Student: What surface of the target, a peptidyl-prolyl cis-trans isomerase, does this nanobody cover?

The target sequence is MRSFITLLCSLTALTFSACQSSSQSTKSAAEPKESSSQVEAPIVTDIDIALYTSAGVIEAKLYASKTPVTVANFLNLAQRGYYNGLRFHRVIPDFMIQGGDPYGTGAGGPGYRFEDEFHPALRHNRAGIFSMANAGPGTNGSQFFITHKATSWLDQRHSVFGEVTKGQSVVNKIRQGATIERIEILDSTDALFAQQARRIAAWNRVLVANGY

The starting binder is EVQLQASGGGLVQAGGSLRLSCAASGRTSDILTVAWFRQAPGKEREFVTAIELRVDRTSYTDSVKGRFTISRDNAKNTVYLEMNSLKPEDTAVYYCATTLVIRSGSVPSEEAYNYWGQGTQVTVSS

This is the structural model for those sequences.
């Protein structure tokens, strides 16, 4: 109960209200009731996607509520078409599929790097985990992988940011060279992108400079 | 936990050959990539070569291409570095390292390798 109230917000809209209408009472002192306004930041909730591949459709939930920086990066790249036409350039049977490199070689990325985002509830503990590839601490870019099975030795080394909700069979049959055709975002990104707006602006400056 | 033992170093004349071994023990099935690094006196440690075990993909730094060959023996959980046409510039302590990370970016950096062996000295005399 009290935990829900730890967040303090201020809202100009309160005006909202009222105005008007009703009128009536409002003109009288409608009571600038709120001696102090709180604006509550919008709650960031997890975001469903459909990943369309040459082998079929993978549906996933991305954990924006737990790893918002990583999910914002992935979804910003997706909405800009960055992943469209890219290949799963590295597939290791009974382990994982890896994609998201604009060069298709493992050497590419978006031109920027960002910090790891580890959450205690998010682990490589089953098939269908979405996680970031990297070149060591704090080197996340655009490359990601989806697991075929639990890969728990990767915990605290790779940022888990989502899970397959449907289509693990598609993940399991993808072979090297299969393509990401497009990514459909099934929920609103407004709260997430507002929360991460400064990062997204900085990233987009780099992406534009590099022709994305 | 993975442990690595590098061995096979020694003194050799220029033009000679050596074979280094990197024997792995512990959770060897989780190893994704084995690499060799070297550190010459007074220099920073540098990448030499790597093999990605699940797909047998190899890479080499330019100064060793055509002279060094990385290979593996899965039955012995051992990776080898065959060094031919050795030059005094190859004098260094050689380290093997493994990574369990899913790599991105360009050439593998030291930060991508979780487990490191003790070094083995290679000295190439003129």
């Amino acid at each position: 109960m009290r935990s829900f109230i730890t967040l303090l917000c201020s809202l100009t809209a309160l005006t909202f209200s009222a105005c008007q209408s009703s009128s009536q009472s409002t003109k009288s002192a409608a009571e600038p009731k709120e001696s102090s306004s709180q604006v509550e930041a919008p709650i960031v909730t997890d975001i469903d996607i459909a990943l369309y591949t040459s082998a079929g459709v993978i549906e996933a939930k991305l954990y924006a509520s737990k790893t918002p920086v990583t999910v914002a990066n992935f979804l910003n790249l997706a909405q800009r078409g960055y992943y469209n036409g890219l290949r799963f350039h590295r597939v290791i049977p009974d382990f994982m599929i890896q994609g998201g490199d604009p060069y298709g070689t493992g050497a590419g990325g978006p031109g920027y790097r960002f910090e790891d985002e580890f959450h205690p509830a998010l682990r490589h503990n089953r098939a269908g985990i979405f996680s970031m590839a990297n070149a060591g601490p704090g080197t996340n870019g655009s490359q990601f992988f989806i697991t075929h099975k639990a890969t728990s030795w990767l915990d605290q080394r790779h940022s888990v940011f989502g899970e397959v909700t449907k289509g693990q069979s598609v993940v399991n049959k993808i072979r090297q060279g299969a393509t990401i055709e497009r990514i459909e975002i099934l929920d609103s990104t407004d709260a997430l992108f507002a929360q991460q707006a400064r990062r997204i602006a900085a990233w987009n400056r780099v992406l534009v400079a590099n022709g994305y | 936990e993975v442990q690595l033992q590098a061995s096979g170093g020694g003194l050799v004349q220029a033009g000679g050959s050596l074979r280094l071994s990197c024997a792995a023990s512990g959770r060897t099935s989780d190893i994704l990539t084995v690499a060799w690094f070297r550190q010459a006196p007074g220099k920073e440690r540098e990448f030499v070569t790597a093999i990605e075990l699940r797909v047998d993909r190899t890479s080499y730094t330019d100064s060793v291409k055509g002279r060094f060959t990385i290979s593996r023996d899965n039955a012995k959980n051992t990776v080898y570095l065959e060094m031919n046409s050795l030059k005094p510039e190859d004098t260094a302590v050689y380290y093997c390292a493994t990574t369990l990370v899913i790599r991105s970016g360009s050439v593998p950096s030291e930060e991508a390798y979780n487990y490191w062996g003790q070094g083995t000295q290679v000295t190439v005399s003129s």

Tutor: The site includes the target's hydrophobic F95, M96, F145 and L154, loops carrying G106, A107 and A133 to A135, and arginines R90, R113 and R157. Numbering is sequential along each chain, without an antibody scheme. All structures and outcomes here are computed predictions, not laboratory measurements.

Student: What does L to F at position 100, in the binder's CDR3 loop, do?

Tutor: Predicted binding is essentially unchanged, so the start remains the running best. Neither design is placed reliably on the target, leaving no contacts to compare.

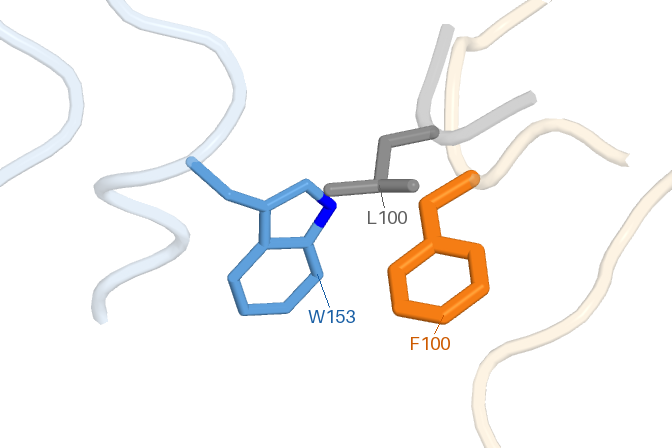
L to F at position 100, with the old side chain gray, the new one orange and target W153 blue. Dashes in these pictures mark polar contacts in a single prediction; the text goes by what most predictions agree on, which may be fewer bonds.

Student: And I to D at position 102, also in CDR3?

Tutor: That is predicted to diminish binding. A charge replaces a hydrophobic side chain, but the placement stays uncertain, so contacts offer no explanation.

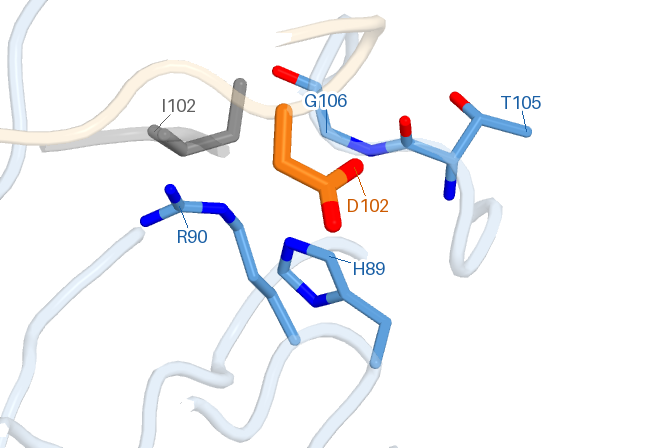
I to D at position 102, superimposed, with target H89, R90, T105 and G106.

Student: What about I to N at position 102 with A to V at position 112?

Tutor: This CDR3 pair is also expected to diminish binding. It has no dependable pose, and neither replacement can be blamed separately.

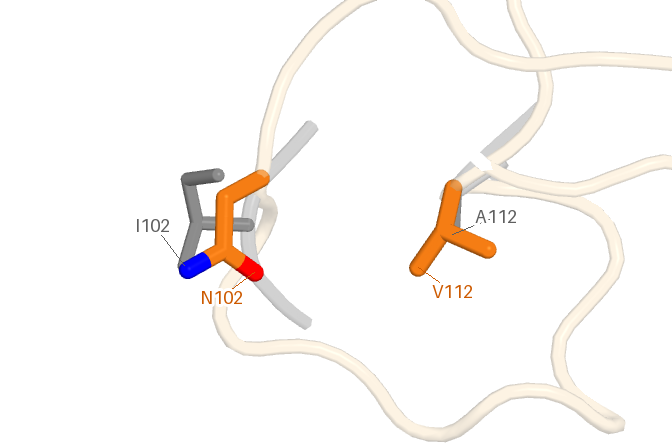
I to N at position 102 and A to V at position 112, superimposed, with no target residue near enough to draw.

Student: And I to R at position 31, in CDR1, with G to L at position 105, in CDR3?

Tutor: Predicted binding diminishes against the start. One adds charge and the other bulk, but without a trustworthy pose the cause is unclear.

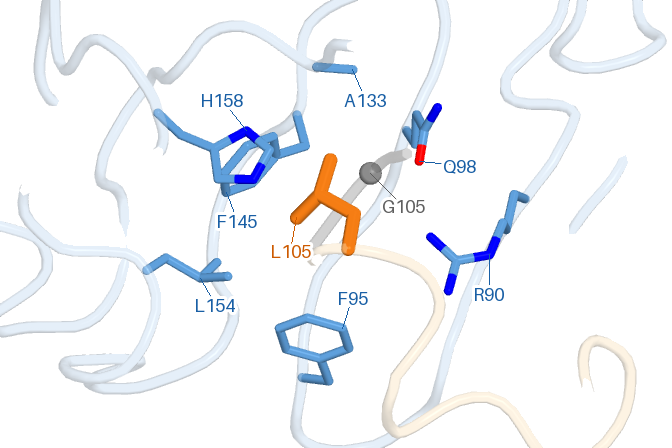
G to L at position 105, superimposed, with target residues including F95, F145 and H158.

Student: How about R to N at position 54, in CDR2, with I to A at position 102?

Tutor: Together they are predicted to diminish binding. Both side chains shrink, and again no reliable contacts tell us why it matters.

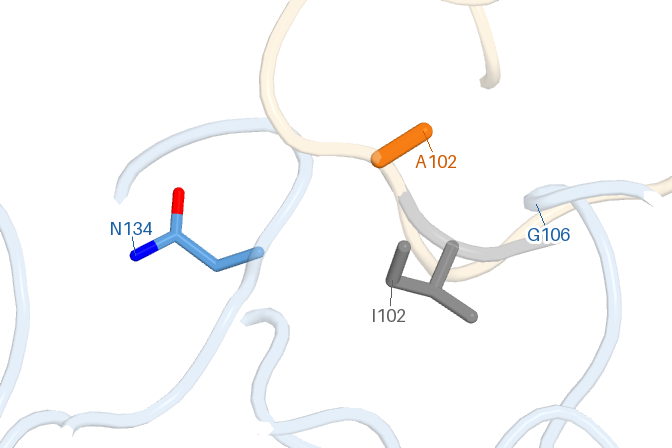
I to A at position 102, superimposed, with target G106 and N134.

Student: And I to V at position 102?

Tutor: This is predicted to boost binding and becomes the running best. The binder now has a well-defined pose. Its V102 nestles against target M96, F145, L154 and H158, while its backbone hydrogen-bonds to H158 and the N134 backbone. Valine is isoleucine minus one carbon, so it may fit this largely hydrophobic pocket more comfortably.

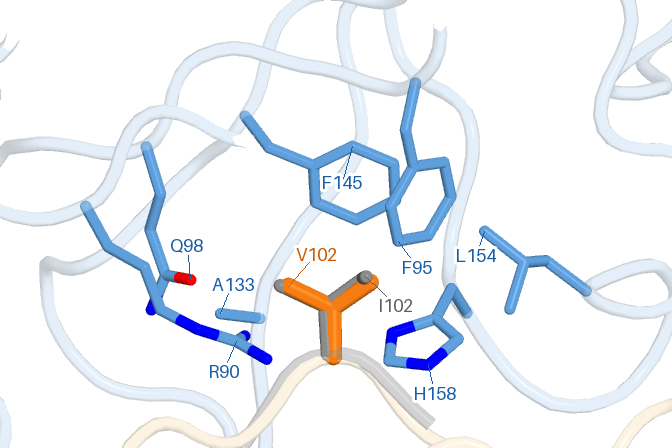
I to V at position 102, with target residues including F145, L154 and H158.

Student: Keeping V102, what does E to W at position 111, in CDR3, do?

Tutor: It diminishes predicted binding. Binder E111 forms a salt bridge with target R113, whereas tryptophan only grazes target A135. Elsewhere, binder R54 shifts from target W153 to I92, and V102 gains target Q98, but binder V55 and L100 lose their packing against target I92 and R157, respectively.

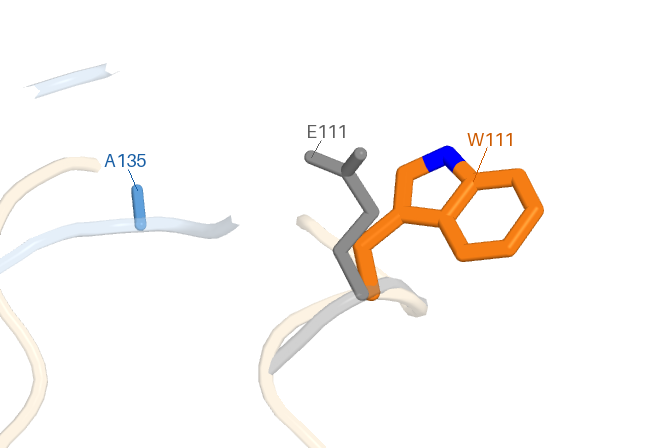
E to W at position 111, superimposed, with target A135.

Student: And E to Y at position 111?

Tutor: Binding is again predicted to diminish. The salt bridge's acid is gone, and the pose becomes uncertain. Glutamate seems to suit the positive target R113 better than either neutral aromatic.

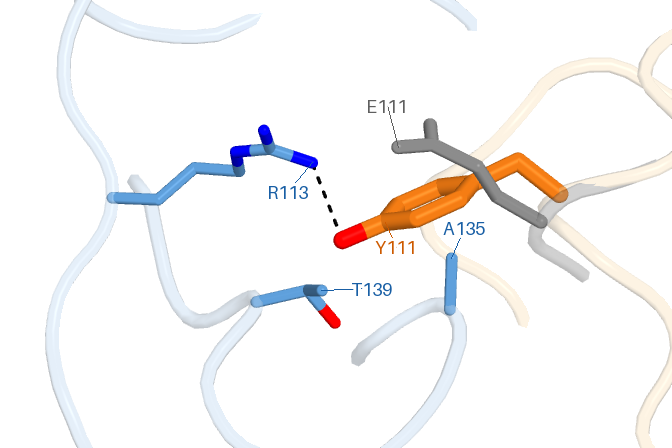
E to Y at position 111, with target R113, A135 and T139.

Student: What about L to T at position 100?

Tutor: Predicted binding diminishes sharply. Binder L100 rests against target R157, while the threonine design has no reliable placement. Arginine has a hydrocarbon stem, which short, polar threonine may cover poorly.

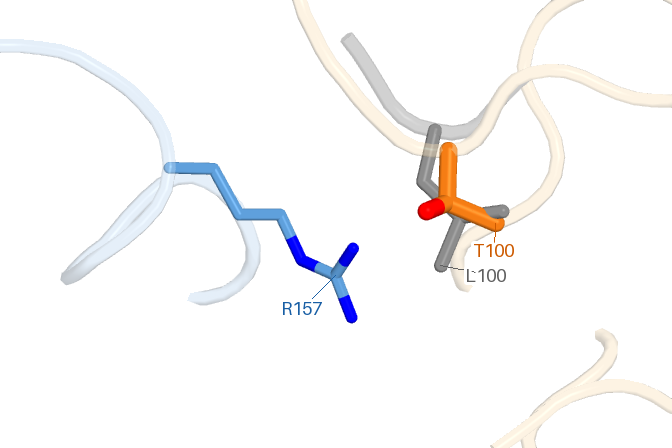
L to T at position 100, superimposed, with target R157.

Student: And V to A at position 55, in CDR2, with G to R at position 105?

Tutor: The pair is predicted to boost binding greatly, and both join the running best. Binder A55 keeps valine's contact with target I92. Where G105 only brushes the target's loops, R105 lies against A135 and makes a backbone-to-backbone hydrogen bond with G106. Binder V101 and R103 gain packing against target R157 and R90, respectively. However, binder S104 loses its hydrogen bond to target A135, and E111 its salt bridge, so that bridge appears dispensable here. Neither replacement can take sole credit.

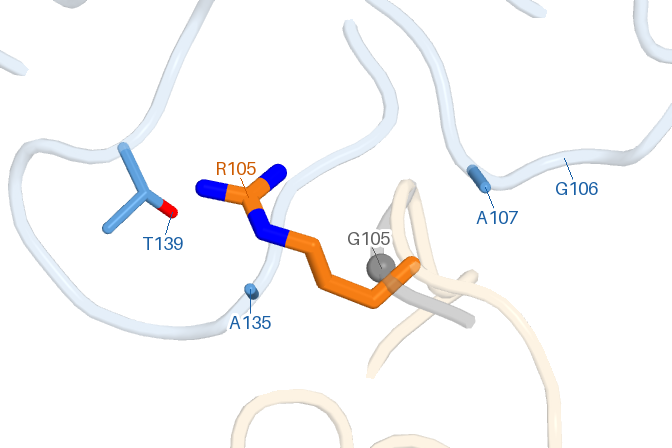
G to R at position 105, with target G106, A107, A135 and T139.

Student: How about V to I at position 102 with S to A at position 104, both in CDR3?

Tutor: They are expected to diminish binding. Binder I102 keeps valine's contacts and adds target F95. Binder A104 still touches target A133, N134 and Q143 and keeps the backbone-to-backbone bond with N134, but loses serine's side-chain hydrogen bond to N134 and a backbone one to Q143. This design alone cannot separate the two effects.

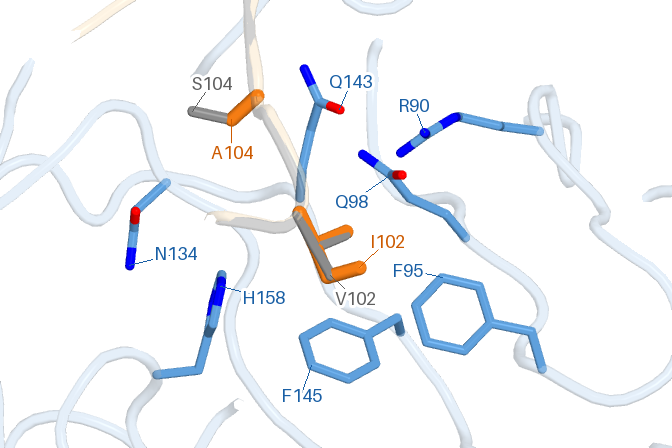
V to I at position 102 and S to A at position 104, with target residues including F95, N134 and Q143.

Student: And S to A at position 104 alone?

Tutor: Predicted binding holds about level, and the running best keeps serine. The same two hydrogen bonds vanish, so they apparently matter little. That points to isoleucine as the previous design's problem, perhaps through crowding, despite its extra contact.

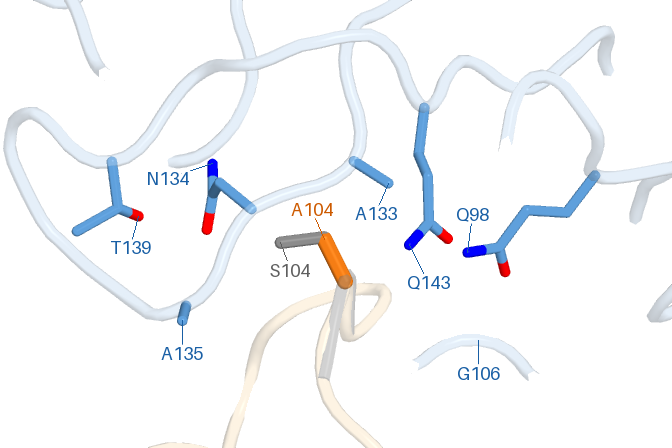
S to A at position 104, with target residues including A133, N134 and Q143.

Student: What does E to Y at position 52, in CDR2, do?

Tutor: It is predicted to diminish binding severely. Binder E52 forms a salt bridge with target R90, and with tyrosine no dependable pose remains. Lost charge pairing, added bulk or both could be responsible.

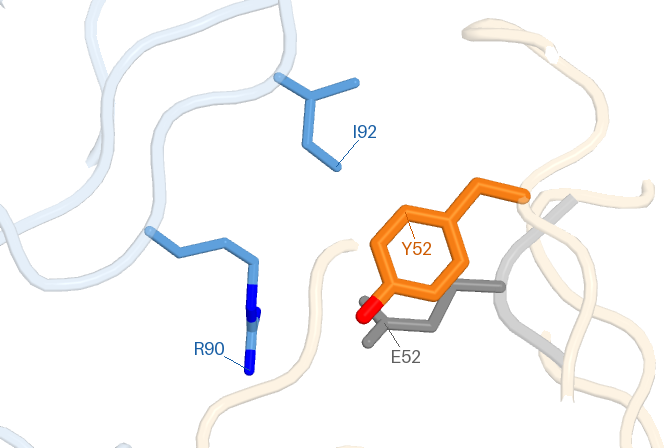
E to Y at position 52, with target R90 and I92.

Student: And V to A at position 102?

Tutor: Computed binding diminishes greatly. Valine's pocket contacts give way to an uncertain placement. Alanine is probably too small to fill the space, just as isoleucine seems too large.

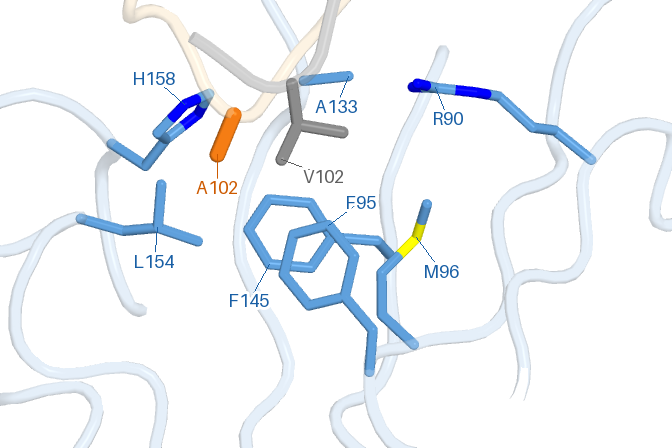
V to A at position 102, superimposed, with target residues including M96, F145, L154 and H158.

Student: What about L to E at position 100 with S to I at position 106, both in CDR3?

Tutor: The prediction is for much diminished binding. Binder L100 and S106 touch target R157 and A107, respectively, but the new design cannot be placed reliably. An acid near arginine looks attractive, yet it sacrifices leucine's hydrophobic surface, and isoleucine might crowd the target's loop. Either could be the cause.

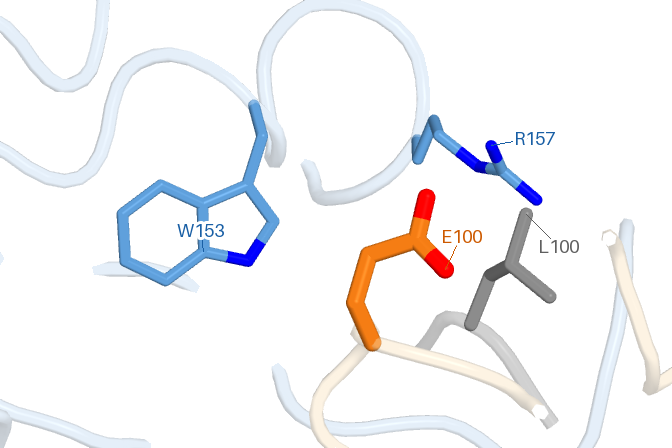
L to E at position 100, with target W153 and R157.

Student: And S to P at position 106?

Tutor: Proline boosts predicted binding and is kept. Like serine, it sits against target A107. Binder S104 regains its hydrogen bond to the target's A135 backbone, and E111 its salt bridge with target R113, while binder R105 loses its bond to target G106 and its packing against A135. Proline restricts the backbone, so it may favor a loop shape that suits this surface.

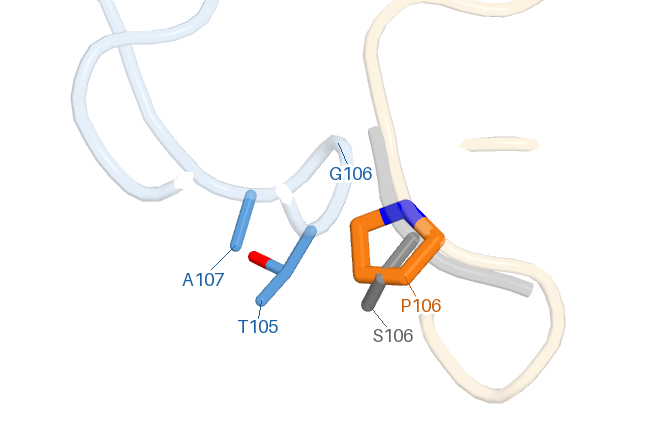
S to P at position 106, with target T105, G106 and A107.

Student: Which design is best overall?

Tutor: That one, with a large predicted boost in binding over the start. It carries V to A at position 55, I to V at position 102, G to R at position 105 and S to P at position 106.

Its sequence is EVQLQASGGGLVQAGGSLRLSCAASGRTSDILTVAWFRQAPGKEREFVTAIELRADRTSYTDSVKGRFTISRDNAKNTVYLEMNSLKPEDTAVYYCATTLVVRSRPVPSEEAYNYWGQGTQVTVSS

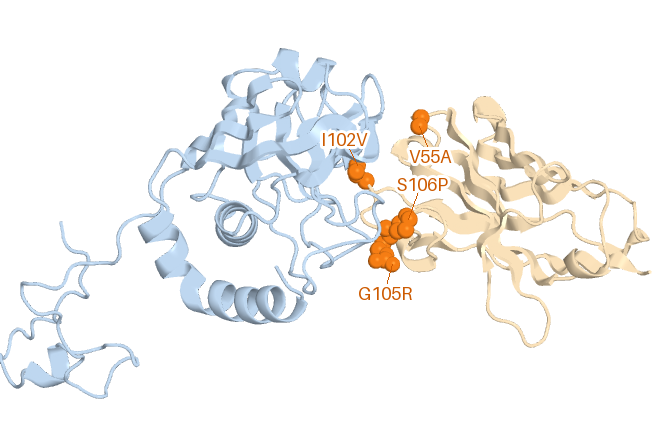
The whole final complex, with the target pale blue, the binder pale orange and side chains that differ from the start as orange spheres.

Student: So what does this target want from a binder?

Tutor: The predictions favor a CDR3 that seats valine at position 102 in the hydrophobic pocket, with backbone hydrogen bonds from positions 102 and 104 to target N134. Around it, they favor leucine at 100 against target R157, and glutamates at 52 and 111 facing target R90 and R113. Proline suits 106, serine or alanine serves at 104, and alanine at 55 with arginine at 105 is supported only as a pair. They argue against a smaller, larger or charged side chain at 102, threonine at 100, and aromatics in place of either glutamate.